An antibody Fv against a Mameliella leucine-rich repeat protein

Let us begin with a threonine. It sits on a helix of our target, a leucine-rich repeat domain-containing protein from an unclassified Mameliella, and our starting antibody gathers a cluster of hydrophobic side chains around it. The structures and effects we discuss are a model's predictions, plausible but untested by experiment.

Here is the target, which may be one domain of the full protein: MEDEERLQELWLDGTAVTDLSPLARCRGLRQLSIRRTGVTDLSPLKGLPKLAVLDLTGSQVQDLRPILGLPALCEGEGEVGISFEDTPAALRDRALARIAETEDPEVRASDLVDHLTGGARLTGWRGDA

And here is the starting Fv: VH: EVQLVESGPGLVKPSETLSLTCTVSRFIDDYDYWTWIRQPPGKGLEWIGGIFVVGLTFYSSWAKSRVTISVDTSKNQFSLKLSSVTAADTAVYYCARGNLNTPPGPFAFDLWGQGTLVTVSS VL: DIQMTQSPSSLSASVGDRVTITCQSIKSIRDNRLGWYQQKPGKAPKLLIYEASSLQSGVPSRFSGSGSGTDFTLTISSLQPEDFATYYCAGYDSSSRQATFGQGTKVEIK

Backbone model:
């Protein structure tokens, strides 16, 4: 239990990882990179209290809504950011593609949260509901 | 169909904390949006704030220092705590629902409780 | 902070009249995140219009909404006896993460 809180930064870039379930109890995690992985499902990350920096670039994520469960990313100040270029989410939605290209990571995160909370007009994550 | 029922004390003393609970008749989903709105007697509607069940909260600017909104999914309840009340906090308090995944969207409230009057008086 | 101003504050009208209520925001409302609500005495508000112009399920077609940006309008094309109520707009500003109601417009029988 305490060992799960010690992990603060994790880089899994280019690995064969697809299942983030082992991270669901890593309550100390502040930064995660899963670039160029087969990950599709972010739901195990929901509720992690300290996760503020998340790099999904080149992963297989389509549904970004689990990010709404990351208080440090959504409401935090300072070092926050989410990168999601070259994901199905960004490739299938022009608004998400534009947001993904935003240079300022705080503005990018803020714009993403606004987009995801916009309701019925969101595309790319409503189809299976 | 979904029903919302507000509950809590109808009388609260000045300087104390007003505490209300909204009970929802179905399982609460991670992306449901639940909000509190109040109406002082003879006056208009005033948005207090709301919560996406996954944890993201939104508060009106006046509420940020005094209000906590929380959810207990095991009881299908969400709650409002408003600290340091004065007579100005006397109002009918409503809970209401927004819809993230379907029209009319999370900030168009299509389902309301019947409301509960809270009076702040000595 | 977002502020919504309704006009008029009250009006008197007869059954059959066309009624128009306006709502003005200090800030532009992105993606038409504005709704219209009806409230009768002693009752909870009822959503009439969402996204500025979309009619909520079960609401009579005599209600319509229009507008964008900072200026929005609710129209009742032919007022009915059950329409005497108070009407509110509500808008959402994503930059401040604030929703707010207008001050209300009371529609009374003449």

Antibody residues carry HC or LC, for heavy or light chain, and are numbered sequentially along each chain. Residues without a prefix belong to the target.

Our threonine is T117, and against it lie HC F52, F58, L100 and F107. The heavy chain also reaches K46, R65, L68 and G69, while the light chain meets D114, R121 and the backbone of C74. We compare each variant with the reference, the best design so far.

We start with Y to W at HC position 31 and V to Y at HC position 54. With these, the binder likely ranks far below the reference. HC Y31 in CDR-H1 rests against R65, and HC V54 in CDR-H2 fits among K46, L68 and G69. The variant has no reliable placement on the target. Both replacements are bulkier, so crowding is plausible at either site.

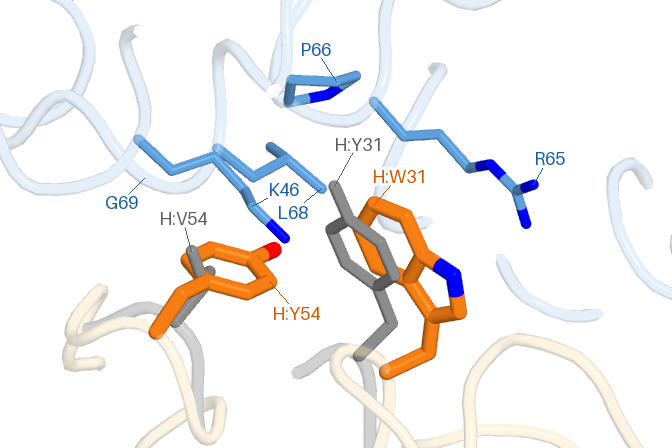
HC Y31W and V54Y near K46, R65, L68 and G69, with old side chains gray, new ones orange and target residues blue. Dashes in these pictures mark polar contacts in a single prediction; only those that persist from model to model count as bonds in the text.

Next come F to S at HC position 52 and L to S at HC position 100. Once these are made, the predicted interaction is severely undermined. The original residues, in CDR-H2 and CDR-H3, both press on T117, and with serines the model cannot settle on a complex. Small polar side chains probably leave the threonine's methyl group poorly covered.

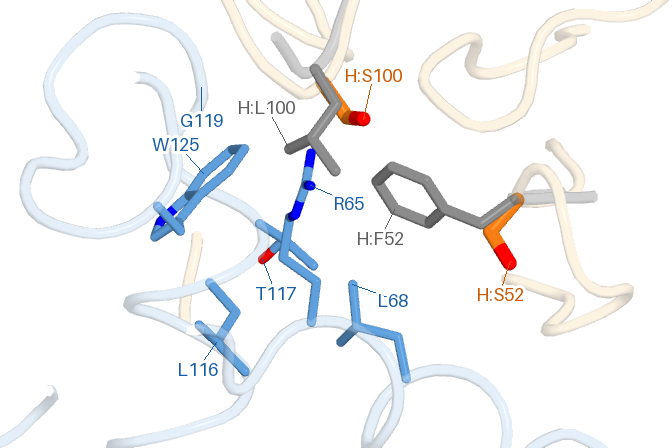
HC L100S and F52S, laid onto the earlier design's pose, near R65, L68, L116 and T117.

Now take F to L at HC position 58 and N to D at HC position 101. For this variant, the computed strength of binding grows, and it becomes the reference. HC N101 hydrogen-bonds to R65 and makes a backbone hydrogen bond with R126; the aspartate instead forms a salt bridge with R65. HC L58 gives up the phenylalanine's contact with T117, and the HC V54 contact with G69 and HC L56 contact with E75 also go. Charge pairing is an appealing explanation, but we cannot separate the two changes.

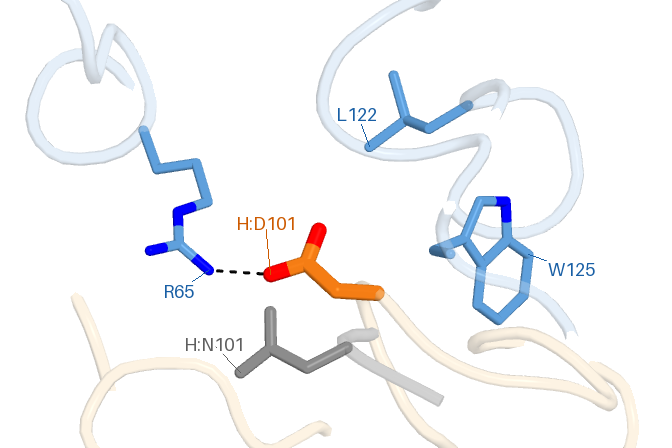
HC N101D with R65, L122 and W125.

We combine F to Y at HC position 52 with S to L at LC position 54. Modelled binding of this mutant is diminished. The tyrosine still lies against T117 and adds a hydrogen bond to its backbone, while LC position 54, in CDR-L2, stays off the target. Burying a hydroxyl may cost more than the bond repays, although the leucine could also be responsible.

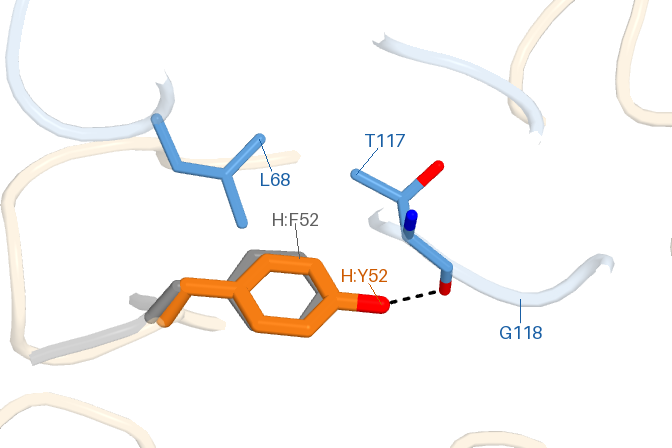
HC F52Y with L68, T117 and G118.

For S to Y at LC position 94, the expected affinity is compromised. The serine, in CDR-L3, sits against D114 and hydrogen-bonds to it. The tyrosine lies on G118 instead, and LC R33 loses its salt bridge with D114. The ring seems too large for the polar network around that aspartate.

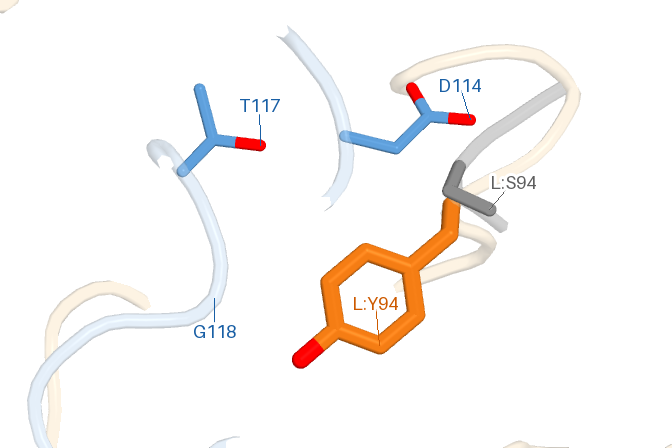
LC S94Y with D114, T117 and G118.

Set G to N at HC position 55 against the reference, and the prediction is worse. This CDR-H2 glycine only grazes L68 and G69, and asparagine makes no lasting contact. Next door, HC L56 loses the backbone-to-backbone hydrogen bond it makes with L68 in the reference. Glycine probably permits the loop shape that this bond needs.

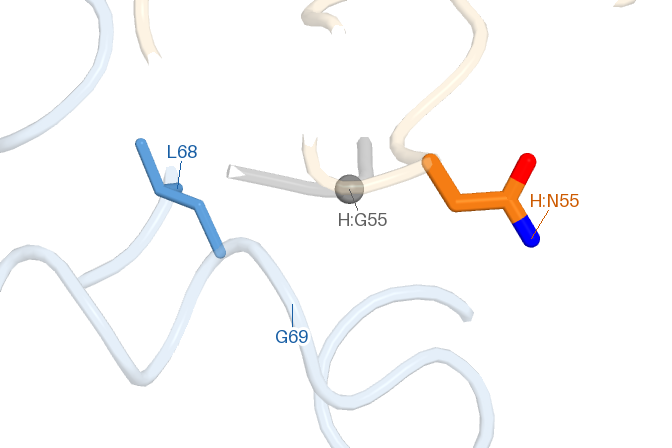
HC G55N with L68 and G69.

With F to Y at HC position 52 and D to F at HC position 101, the binder likely falls far below the reference. No dependable complex emerges to show the former contacts with T117 and R65. Phenylalanine cannot form the salt bridge with R65, which may be why this does worse than the earlier tyrosine variant, though it is not tested alone.

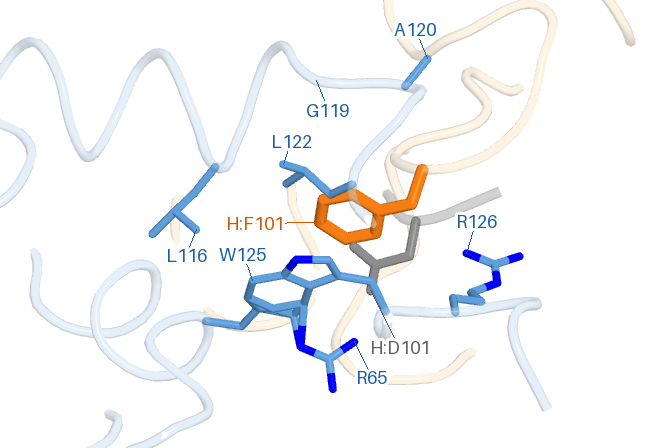
HC D101F with R65, L116, L122 and W125.

Once we change T to S at HC position 102 and P to R at HC position 103, the modelled interaction is about preserved, and we keep the reference. Neither original residue holds on to the target. The serine just brushes A120 and the arginine finds no steady partner, so this stretch of CDR-H3 appears to tolerate these changes.

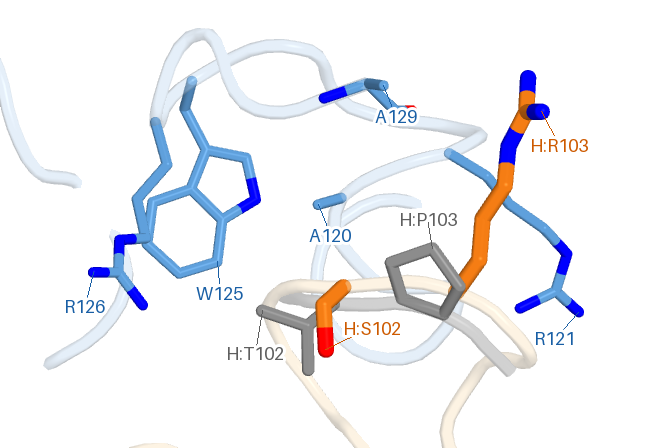
HC P103R and T102S near A120, R121, W125 and R126.

For the variant with L to G at HC position 56 and L to I at HC position 100, predicted binding strength shrinks sharply. In the reference, HC L56 lies on L68 and bonds to its backbone, while HC L100 lies on R65. The variant's placement is uncertain. Glycine removes a hydrophobic side chain, and isoleucine branches closer to the backbone; either could spoil the fit.

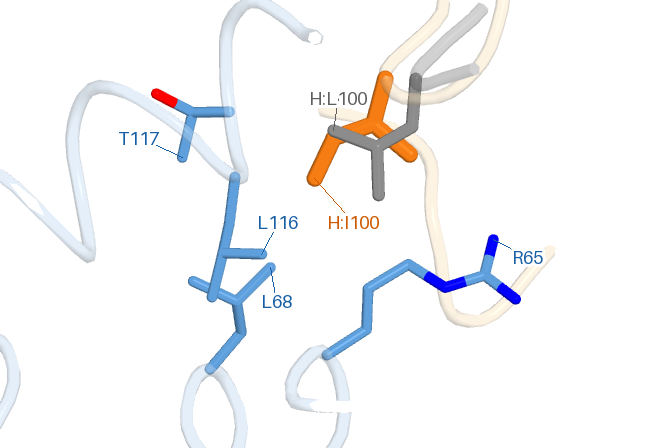
HC L100I with R65, L68, L116 and T117.

Our next mutant has W to L at HC position 34. Its computed binding is enhanced, and it becomes the reference. Neither side chain at this CDR-H1 position has a steady target contact, and HC D30 even loses its salt bridge with K46. The contacts do not explain the gain; perhaps the smaller residue lets the loops settle differently.

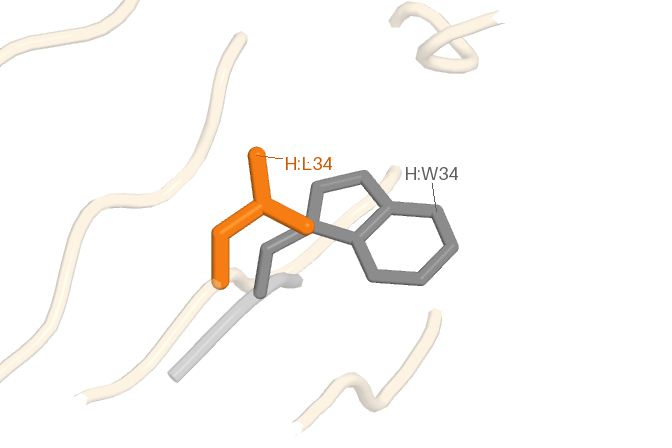
HC W34L, with no target residue close enough to be drawn.

With E to D at LC position 51 and R to H at LC position 97, expected affinity is badly compromised. The shorter acid keeps the salt bridge with R121. LC R97, in CDR-L3, hydrogen-bonds to the C74 backbone and leans on V113, whereas histidine bonds to D114 instead. Losing arginine's reach is the more visible difference, though both changes remain suspects.

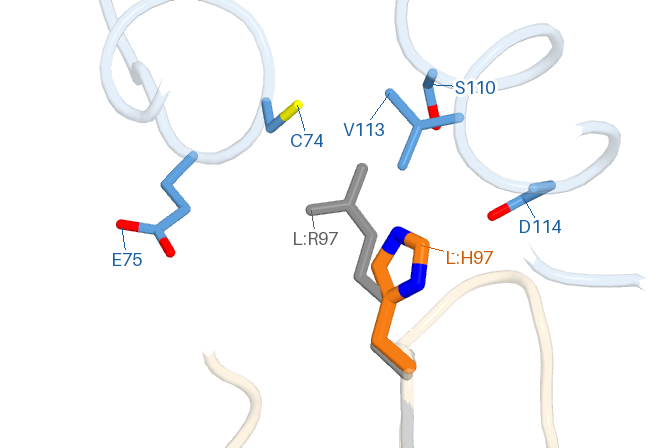
LC R97H with C74, V113 and D114.

Against the reference, L to F at HC position 56 with P to D at HC position 103 is predicted to be worse. The phenylalanine retains the leucine's interactions with L68 and extends to C74 and V113. The aspartate, where proline had no partner, forms a salt bridge with R121. HC P106 does lose G119, but these contacts hardly explain the decline. A busier interface need not be a better one.

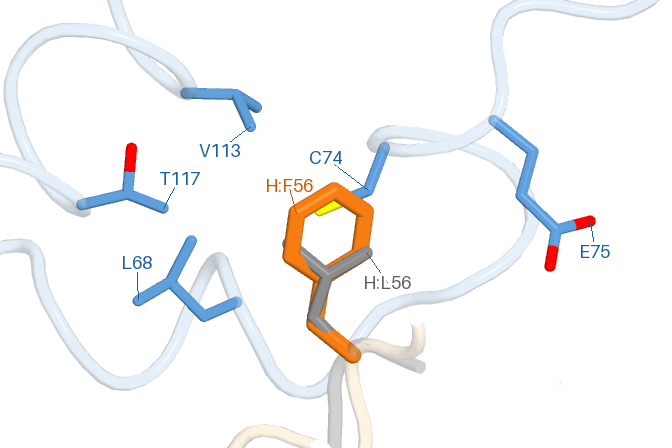
HC L56F with L68, C74 and V113.

With I to L at HC position 28 and A to L at LC position 99, the binder likely ranks above the reference, and we carry both forward. Neither position, in CDR-H1 or CDR-L3, engages the target before or after. Elsewhere, HC D30 regains K46 and HC L100 regains R65, while HC P106 leaves G118. This suggests an indirect adjustment of the loops, from either change or both.

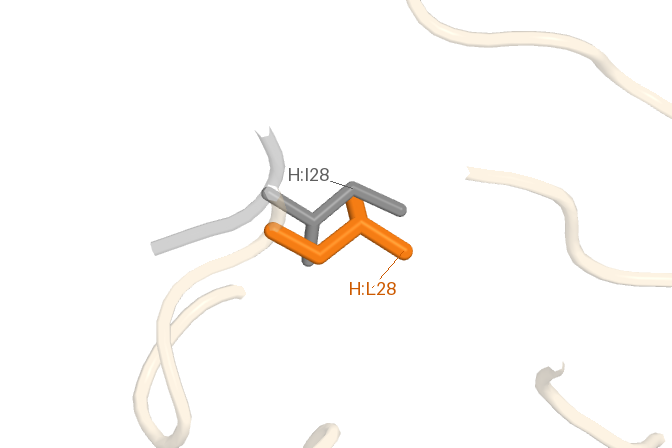
HC I28L, with no target residue near enough to be drawn.

Once L to T at HC position 100 and R to S at LC position 97 are made, the computed interaction is greatly undermined. The leucine spans R65 and T117, but threonine only skims R65, L116 and L122. The serine loses the bond to the C74 backbone. Both replacements look too short for the job.

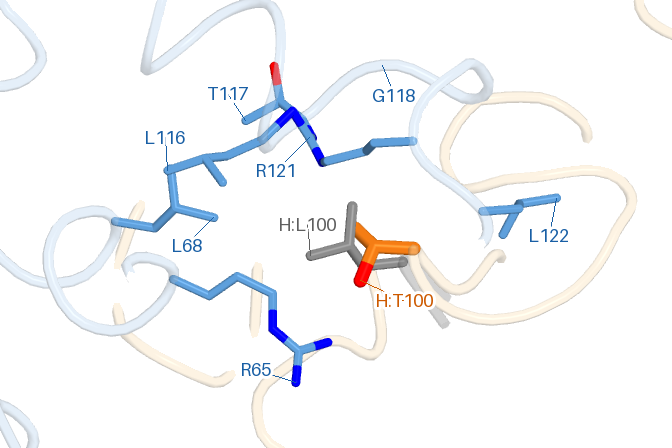
HC L100T with R65, L116, T117 and L122.

For the variant with R to H at LC position 30, predicted binding strength persists at about the same level, and the reference stands. This CDR-L1 residue loses its salt bridge with D114 and finds no new partner. HC P106 leaves G119, while LC E51 gains a salt bridge with R121. That gain may compensate, or LC R33 and S94 may serve D114 well enough.

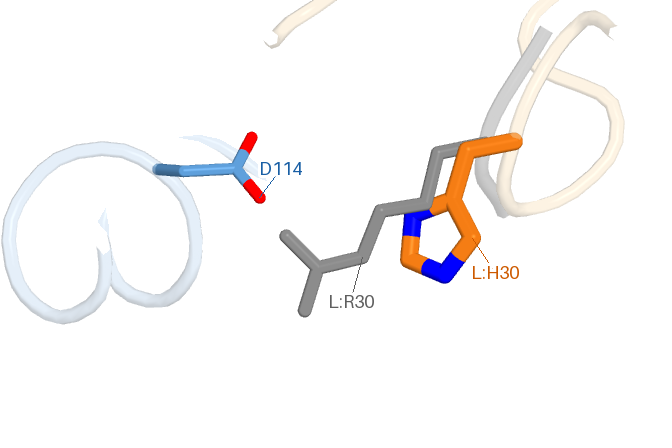
LC R30H with D114.

Now consider the mutant with G to A at HC position 55 and R to F at LC position 97. Its modelled binding is greatly diminished. The glycine's light touch on L68 and G69 and the arginine's bond to C74 give way to a complex the model cannot place with confidence. Alanine may restrict the loop, as we suspected for asparagine, and phenylalanine's ring cannot donate that hydrogen bond.

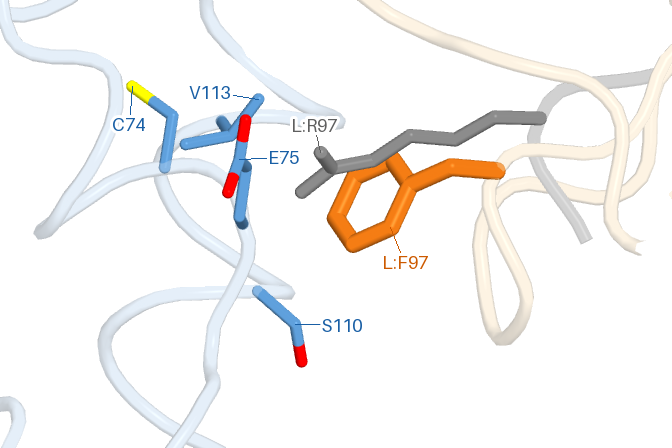
LC R97F with C74, E75, S110 and V113.

For L to E at HC position 100 with R to T at LC position 33, expected affinity is heavily compromised. The glutamate abandons R65 and T117, making a backbone hydrogen bond with W125. The threonine loses the salt bridge to D114, and LC R30 and S94 let go of that aspartate too, although LC R97 pairs with it. HC P106 leaves G119. The hydrophobic patch and the polar network both appear disturbed.

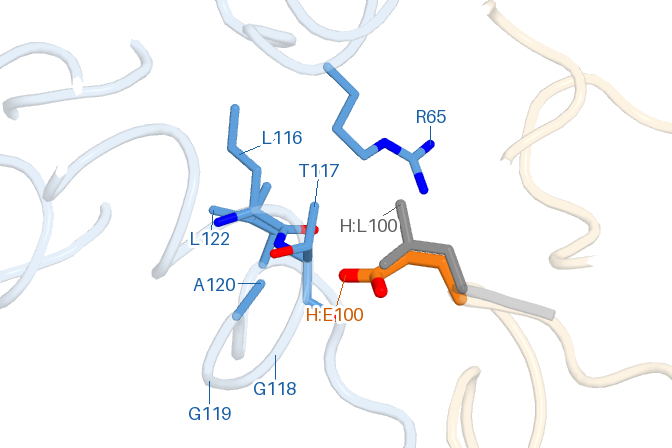
HC L100E with R65, L116, T117 and G119.

The best design, then, carries HC I28L, W34L, F58L and N101D with LC A99L. It is predicted to bind far better than the start, with a confidently modelled interface.

Here is its sequence: VH: EVQLVESGPGLVKPSETLSLTCTVSRFLDDYDYLTWIRQPPGKGLEWIGGIFVVGLTLYSSWAKSRVTISVDTSKNQFSLKLSSVTAADTAVYYCARGNLDTPPGPFAFDLWGQGTLVTVSS VL: DIQMTQSPSSLSASVGDRVTITCQSIKSIRDNRLGWYQQKPGKAPKLLIYEASSLQSGVPSRFSGSGSGTDFTLTISSLQPEDFATYYCAGYDSSSRQLTFGQGTKVEIK

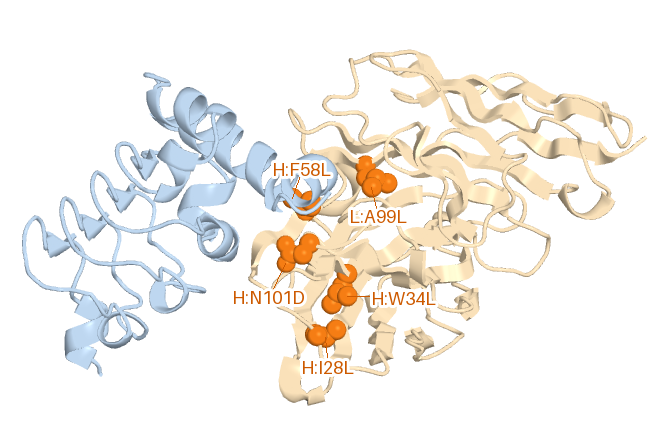
The whole final complex, with the target pale blue, the binder pale orange and side chains that differ from the start as orange spheres.

So what does this target want? The predictions favor hydrophobic cover for T117, from HC F52, L100 and F107. They favor an acid at HC position 101 facing R65, with HC Y31 and L100 lying along that arginine. Beside L68, they favor a compact HC V54, glycine at HC position 55, and HC L56 with its backbone hydrogen bond. On the light chain, they favor R33 and a small hydrogen-bonding S94 for D114, and the long reach of LC R97 to the C74 backbone. Acids complete the edges, HC D30 at K46 and LC D31 at R121, while LC R30 seems replaceable.

The predictions argue against bulk at LC position 94 and against replacing HC G55. Every variant that alters HC F52, HC L100 or LC R97 also does worse, though always alongside another change. Finally, they give no automatic reward for extra contacts, and they favor exploring loop residues that do not touch the target, as leucine at HC position 34 shows.